# Minibinder variants against a type VI secretion protein

The target is a type VI secretion protein from Pseudomonadota, or possibly one domain of it.

Target sequence: MDFKLIALSSLLMLSISAASAQERPLLKNDLENFTLSYCLAQSDFGEILQQEAKAAVGAYVERGRYPAEAYEEAVQVVHDYLKRSYKSYTEGVQLTVMKCIDASQSNEIAAIRKRYLQKK

Starting binder: MNPNYESDEEFEEIYRKKSSADVKKAIRATERLLEIIKGDPDYERLYRFLERRLKILKRILASR

Co-folded model of the target and the binder:
């Protein structure tokens, strides 16, 4: 194996690591994605999806830009959306995924974002 | 980029600059989140994280 090719491969791996760490935005939509993840975690989609959603919830709280106050308010928005009735053309389907998407994109979440990110 | 409270030290520095009213609000919100996830093994890491942050907030308030 050419010694120069080995050196280039090592440099490429370092570049990928550095680019990932530097270029990844700090959870650009962390409040919205927290809201979606928490909503899915509260819903009966099965164990694997619930575990993944709960892991995402934790990651957004630990690494996100928002204080506990914002996440606590977002939890209330999710609970309000989950109580709503959505009518489906498909029998037996409650459209819970659609509710969770709507909650994450809601005016209520946008208001929370504005209130807590602008409070500098 | 804005700090995101990644370390307990950064978190404490930020909250020591806040009013006692704001610290109390953060305590109440943290306690409510802890109650929501309490007892769920899938939230154990998050629970410990929030407990640690709650202790910091209570220490700040008690020092005033």
């Amino acid at each position: 194996m050419d010694f120069k090719l080995i050196a280039l491969s090592s440099l490429l791996m370092l570049s990928i690591s550095a680019a990932s760490a530097q270029e990844r935005p700090l959870l650009k939509n962390d409040l919205e994605n927290f809201t979606l993840s928490y909503c899915l975690a509260q819903s009966d989609f099965g164990e694997i999806l619930q575990q993944e959603a709960k892991a995402a919830v934790g990651a957004y709280v630990e690494r996100g830009r928002y204080p506990a106050e914002a996440y606590e308010e977002a939890v209330q928005v999710v609970h309000d959306y989950l109580k709503r009735s959505y009518k489906s053309y498909t029998e037996g389907v409650q459209l819970t995924v659609m509710k969770c998407i709507d909650a994450s994109q809601s005016n209520e979440i946008a208001a929370i974002r504005k209130r807590y990110l602008q409070k500098k | 980029m804005n700090p995101n409270y990644e370390s307990d030290e950064e978190f404490e520095e930020i909250y020591r600059k806040k009013s006692s009213a704001d610290v109390k609000k953060a305590i109440r919100a943290t306690e409510r989140l802890l109650e929501i996830i309490k007892g769920d093994p899938d939230y154990e890491r998050l629970y410990r994280f929030l407990e640690r942050r709650l202790k910091i907030l209570k220490r700040i308030l008690a020092s005033r």

All structures and effects on binding here are a prediction model's estimates, presumably reasonable but not measured.

## 1. A26M + L33F

With A26M + L33F, the modelled interface deteriorates sharply, and the starting design remains the incumbent. Binder L33, in helix 2, lies against target A68, Y71 and E72. Phenylalanine trades these for target F34, and the binder shifts position. In the same helix, A26 only grazes target E69, whereas methionine reaches target P67 and A68. The added bulk may displace the helix, though either change could be responsible.

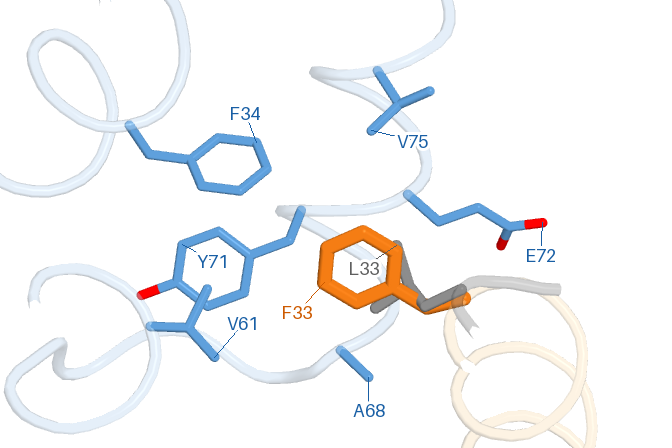
L33F among target F34, A68, Y71 and E72, with the old side chain gray, the new one orange and target residues blue. The close-ups each come from a single predicted structure, whose polar contacts are dashed; the description keeps to bonds found in a majority of the models.

## 2. K25L + F49N

K25L + F49N gives a poorer predicted binder and is dropped. Binder K25 in helix 2 rests against target E69, and binder F49 in helix 3 against target E62. Both replacements are smaller and hardly reach those partners. Removing a positive charge beside an acidic patch may add to the cost.

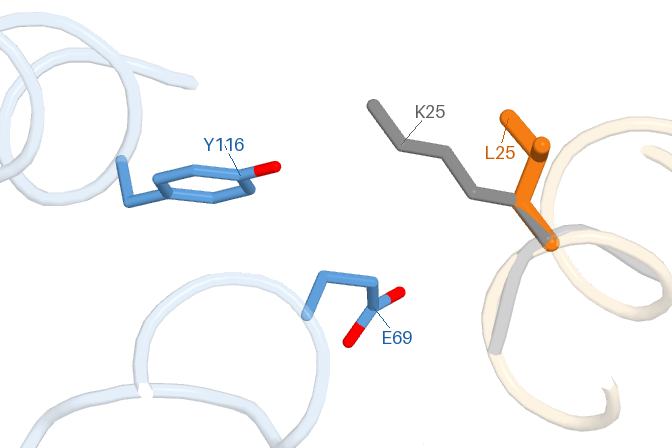
K25L beside target E69 and Y116.

## 3. R32H + D42E

The modelled interface holds level under R32H + D42E, so the incumbent stays. Histidine in helix 2 keeps the arginine's contact with target E72 and adds a hydrogen bond to it. In the loop before helix 3, glutamate preserves the aspartate's salt bridge to target K54 and also hydrogen-bonds to target Q51. These extra bonds bring no net gain, perhaps because water satisfies such groups about as well.

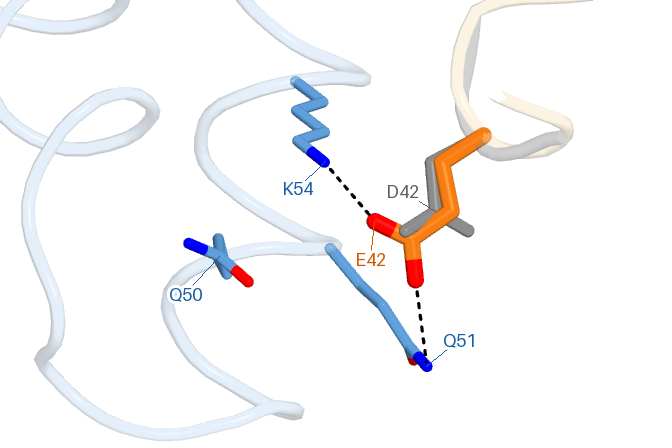
D42E with target Q50, Q51 and K54.

## 4. L33I + L46R

L33I + L46R is a much poorer predicted binder and is set aside. Binder L46, in helix 3, covers target G58 and V61. Arginine leaves them for target E62, plausibly because a charge suits that nonpolar patch badly. Binder I33 retains target A68 and Y71 but exchanges E72 for V61. The binder moves, and its D40 and D42 lose their salt bridges to target K54.

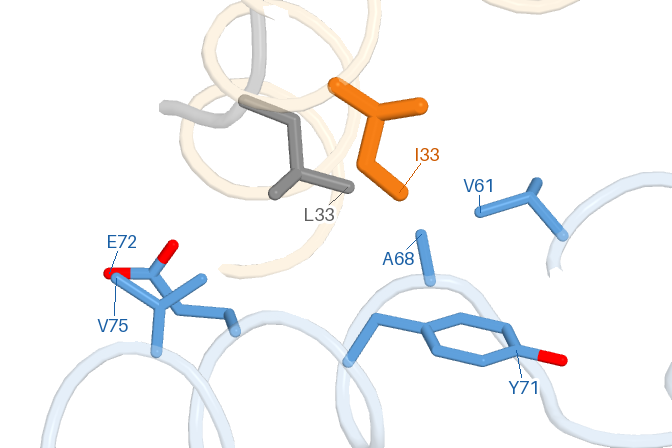
L33I among target V61, A68, Y71 and E72.

## 5. N2D + L46I

N2D + L46I leaves predicted binding essentially unchanged and is not adopted. In the binder's N-terminal loop, N2 has no stable partner, while aspartate forms a salt bridge with target R63. Binder I46 still covers target G58 and V61 and adds E62, in a shifted pose. The patch seems to accept another aliphatic side chain, although the two changes could be offsetting each other.

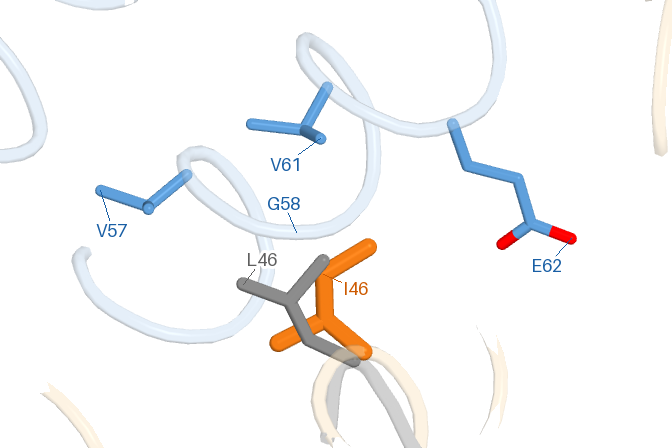
L46I against target V57, G58, V61 and E62.

## 6. E6D + L33E

Under E6D + L33E the modelled interface deteriorates badly, and the incumbent stands. Neither acid at binder position 6, in the N-terminal loop, engages the target steadily. Binder E33 all but loses the leucine's hold on target A68, Y71 and E72, and binder I36 parts from target Y38. A carboxylate in a largely nonpolar site, next to an acidic residue, is the likelier cause.

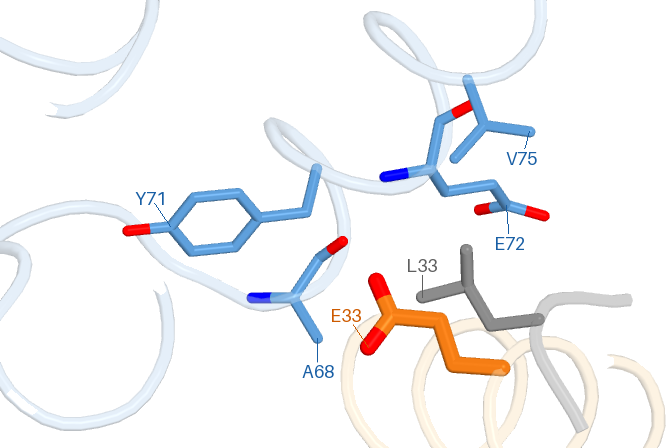
L33E near target A68, Y71, E72 and V75.

## 7. L33I + Y43M

Combining L33I + Y43M makes a far poorer predicted binder, which is discarded. Binder I33 meets target A68, Y71 and E72 as leucine does, and M43, in the loop before helix 3, meets target K54 and V57 as tyrosine does. Binder A29 loses target A68, while other contacts are gained. The contacts do not explain so large a drop.

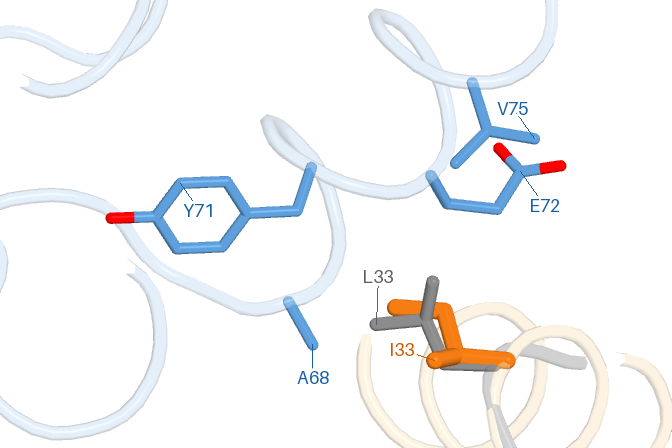
L33I with target A68, Y71, E72 and V75.

## 8. E6I + L33R

The modelled interface deteriorates with E6I + L33R, and neither change is kept. Binder R33 forms a salt bridge with target E72 but gives up A68 and Y71. The binder repositions, its R32 leaving target E72 and its I36 leaving target Y38, while the new I6 reaches target R65. A salt bridge appears to be a poor exchange for the leucine's nonpolar fit.

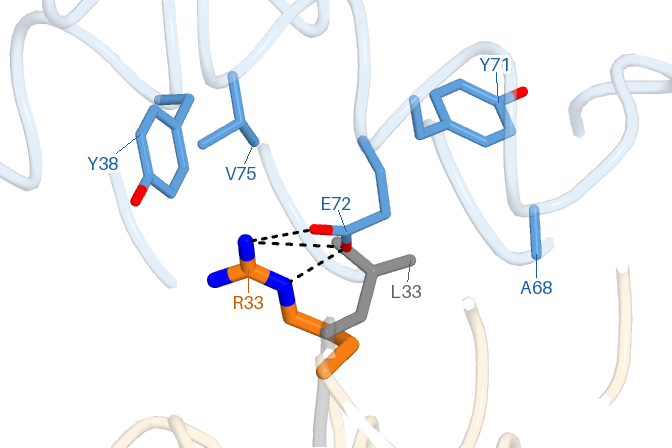
L33R among target Y38, A68, Y71 and E72.

## 9. D42Y + L46Q

D42Y + L46Q yields a much poorer predicted binder, leaving the incumbent in place. Binder Y42 hydrogen-bonds to target Q51 but lacks the aspartate's salt bridge to target K54. Binder Q46 stays over target G58 and bonds to E62, yet loses V61, and the pose changes. As with arginine, a polar group at position 46 seems drawn away from the valine, though the lost salt bridge may matter too.

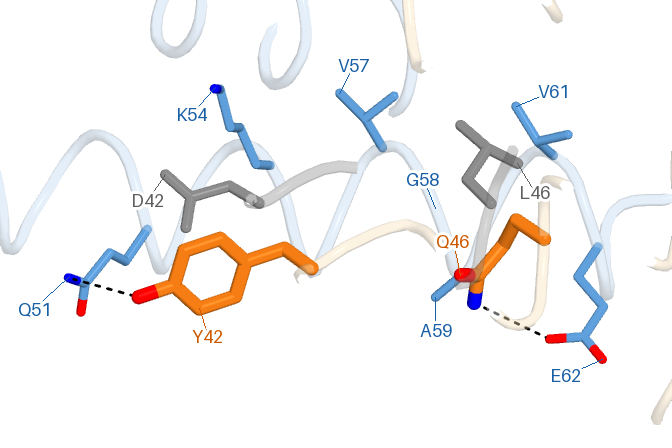
L46Q and D42Y with target Q51, K54, G58, V61 and E62.

## 10. A26N + L46F

With A26N + L46F the modelled interface improves, and this variant becomes the incumbent. Where binder A26 only brushes target E69, asparagine lies against it and makes hydrogen bonds, including one involving backbone. Binder F46 keeps target G58 and V61 and extends to V57. Because glycine has no side chain, it leaves a flat spot on a helix that can suit a ring. Binder K25 loosens from target E69, and the gain cannot be assigned to either change alone.

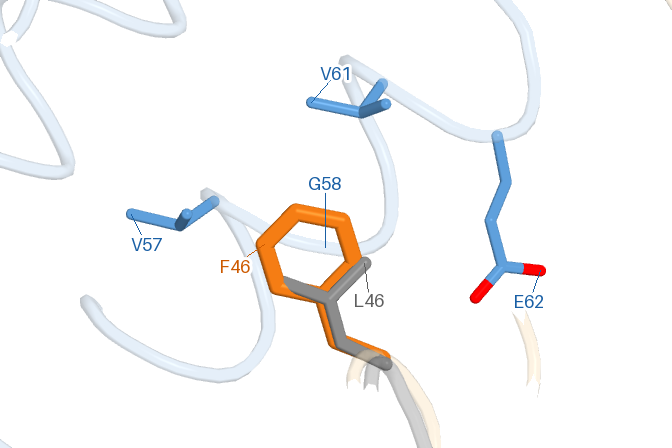
L46F over target V57, G58, V61 and E62.

## 11. N26M + T30M

N26M + T30M is a far poorer predicted binder than the new incumbent and is rejected. The binder cannot be placed reliably, so there are no new contacts to interpret. Methionine cannot reproduce binder N26's side-chain hydrogen bonding to target E69. Binder T30, also in helix 2, only skims target A68, and there may be little room here for two long side chains.

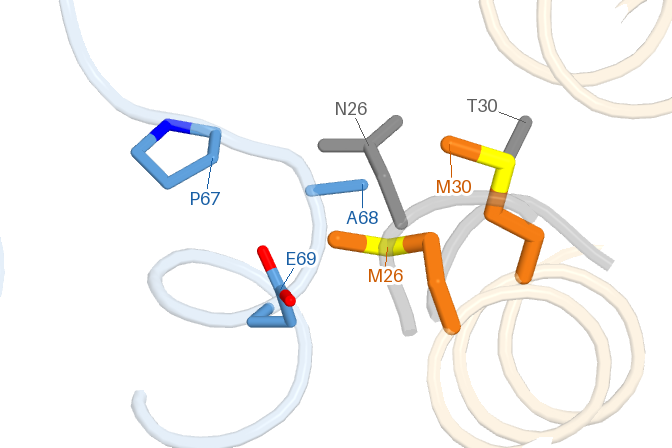
N26M and T30M near target P67, A68 and E69.

## 12. L33W + R45D

The modelled interface deteriorates steeply under L33W + R45D, so the incumbent is retained. Binder W33 spreads across target F34, Y38, Y71 and V75 and hydrogen-bonds to the backbone of target A68. However, binder I36 loses target Y38 and binder N26 loses part of its hold on target E69, suggesting that the large ring unseats its neighbours. In helix 3, aspartate removes the R45 salt bridge to target E62 and puts a like charge nearby.

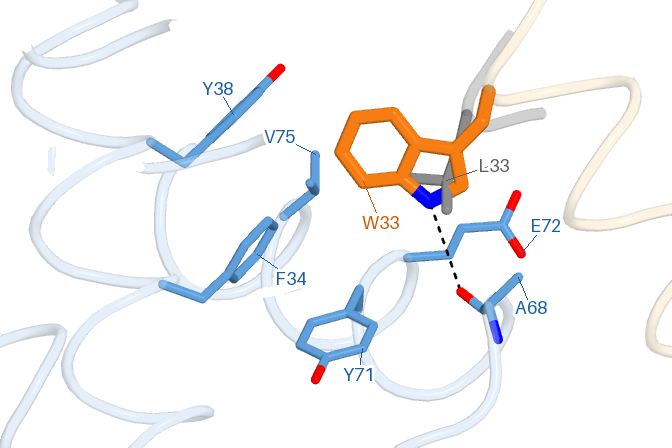
L33W among target F34, Y38, A68, Y71 and V75.

## 13. R32K + R45Q

R32K + R45Q makes little difference to predicted binding and is not carried forward. Binder K32 lies against target E72 as arginine does. Binder Q45 replaces the salt bridge to target E62 with close contact to G58 and E62 and a hydrogen bond to the backbone of target A59. The bridge from binder D42 to target K54 also disappears, so neither ion pair looks indispensable when other contacts compensate.

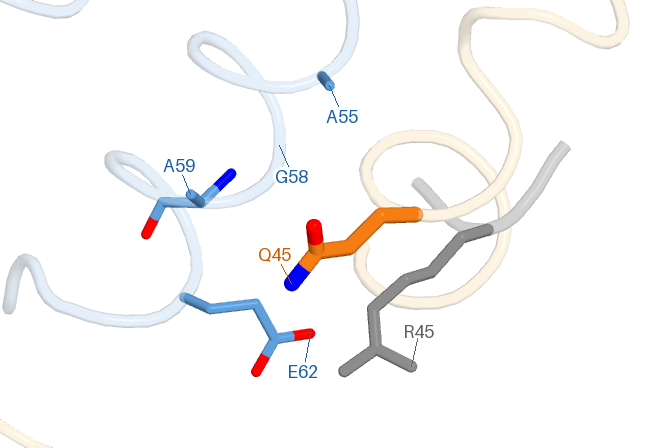
R45Q beside target A55, G58, A59 and E62.

## 14. E6L + F49Q

E6L + F49Q produces a much poorer predicted binder and is dropped. Binder position 6 has only glancing contacts before and after, with leucine just skirting target R65. Binder Q49 fails to hold target E62 as the ring does, binder F46 loses target G58, and the D42 salt bridge to target K54 breaks. Together with variant 2, this suggests that an amide cannot stand in for phenylalanine at 49.

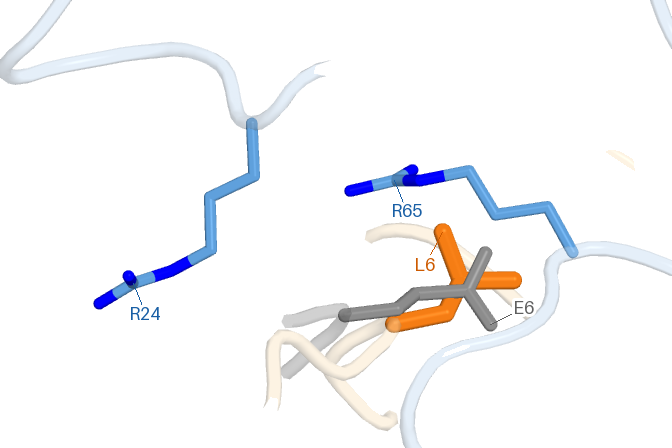
E6L near target R24 and R65.

## 15. N26I + A29H

After N26I + A29H the modelled interface deteriorates severely, and the incumbent stays. Binder I26 still touches target E69, but without hydrogen bonds. Binder A29, in helix 2, nestles against target A68, E69 and E72, whereas histidine keeps only E72, to which it hydrogen-bonds. The binder shifts and its F49 leaves target E62. Alanine's small size may be what lets the helices approach closely.

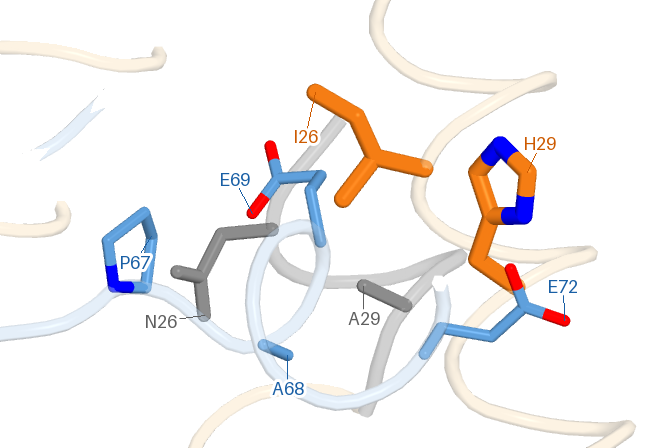
A29H and N26I with target P67, A68, E69 and E72.

## 16. D40N + F49Y

D40N + F49Y results in a far poorer predicted binder and is not kept. Binder D40, in the loop after helix 2, forms a salt bridge with target K54, while the neutral amide merely grazes target A55. Binder Y49 loses target E62 and finds no steady partner. The pose moves, disturbing the contacts of binder N26 and A29 with target E69. The missing charge, the added hydroxyl or both could be responsible.

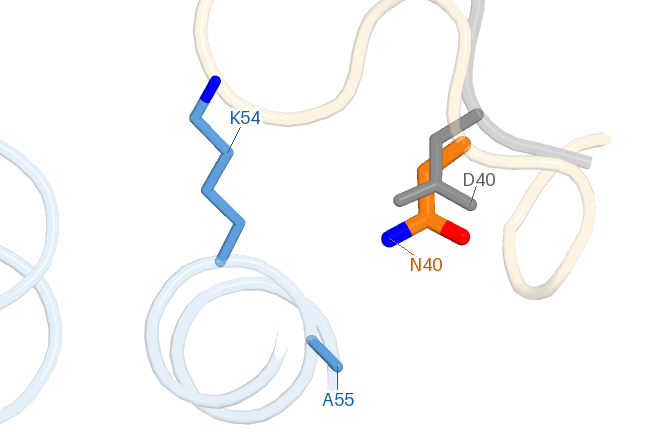
D40N near target K54 and A55, with the old binder laid onto the new pose.

## 17. K25R + R32K

K25R + R32K is a better predicted binder and takes over as the incumbent. Binder K25 scarcely reaches target E69, but arginine settles against it, perhaps helped by its longer reach and broad charged tip. Binder K32 maintains the contact with target E72, and binder N4 gains target R24. R32K also appears in the neutral variant 13, which hints at K25R as the source of the gain, but neither change is tested alone.

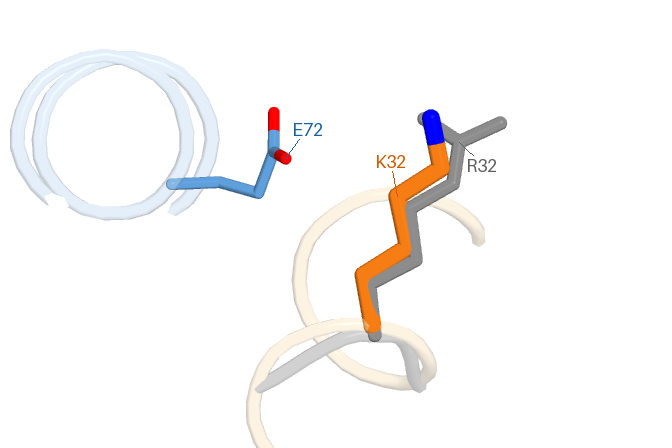
R32K beside target E72.

## 18. N2P + N26E

With N2P + N26E the modelled interface deteriorates, and the incumbent holds. Binder E26 turns to target P67 and A68 and bonds to the A68 backbone. It gives up the asparagine's hydrogen bonds to target E69 and sits close enough that the two acids probably repel. Proline removes binder N2's faint contact with target R63, and binder N4 loses target R24.

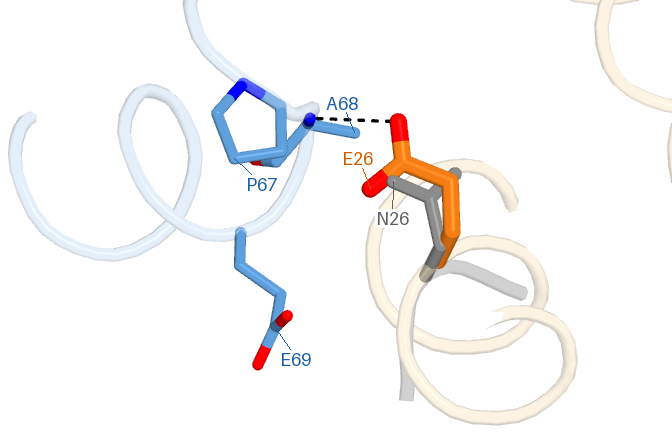
N26E with target P67, A68 and E69.

## 19. Y43L + F46Y

Y43L + F46Y gives a much poorer predicted binder and is set aside. Binder L43 keeps target K54 but no longer reaches V57, and binder Y46 keeps target V57 and V61 but loses G58. Both changes thin the coverage of the same target helix. The hydroxyl may also be unwelcome, in line with the other polar groups tried at 46.

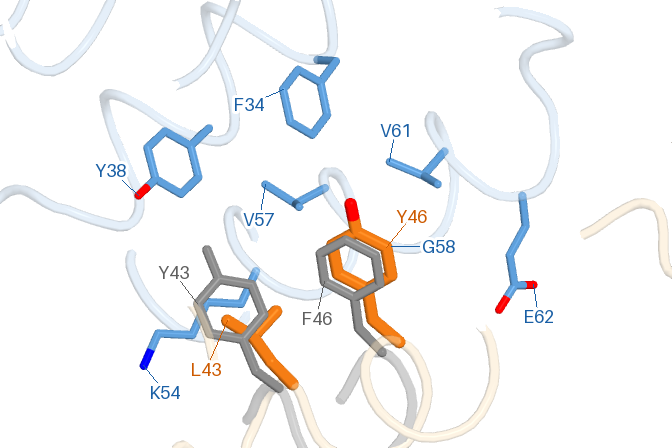
F46Y and Y43L among target K54, V57, G58 and V61.

## The best design and what the target wants

The best design is variant 17, which carries K25R + A26N + R32K + L46F. It is a far better predicted binder than the starting design, and its interface is modelled with confidence.

Final binder: MNPNYESDEEFEEIYRKKSSADVKRNIRATEKLLEIIKGDPDYERFYRFLERRLKILKRILASR

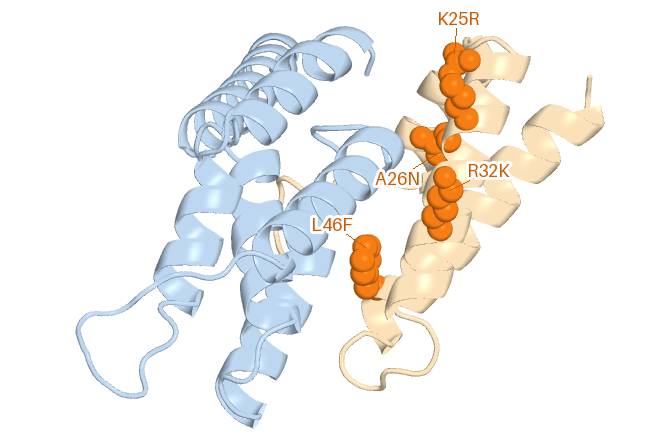
The final complex, with the target pale blue, the binder pale orange and the side chains that differ from the start as orange spheres.

Since every variant pairs two changes, preferences at single positions are inferences. The predictions favor two nonpolar anchors on the binder: leucine at 33, against target A68, Y71 and E72, and a hydrophobic residue at 46, preferably phenylalanine, over target V57, G58 and V61. Around these, they favor a small residue at binder position 29, tyrosine at 43 against target K54 and V57, and phenylalanine at 49 against target E62.

Among polar contacts, the predictions favor asparagine at 26 and arginine at 25 facing target E69, and acids at 40 and 42 facing target K54. There is some latitude, since binder position 32 accepts arginine, lysine or histidine, 42 accepts glutamate and 45 accepts glutamine.

They argue against replacing binder L33, even with isoleucine, against polar groups at 46 or 49, and against large hydrophobic residues at 26. Acids at binder positions 26, 33 and 45, each near a target glutamate, are also best avoided.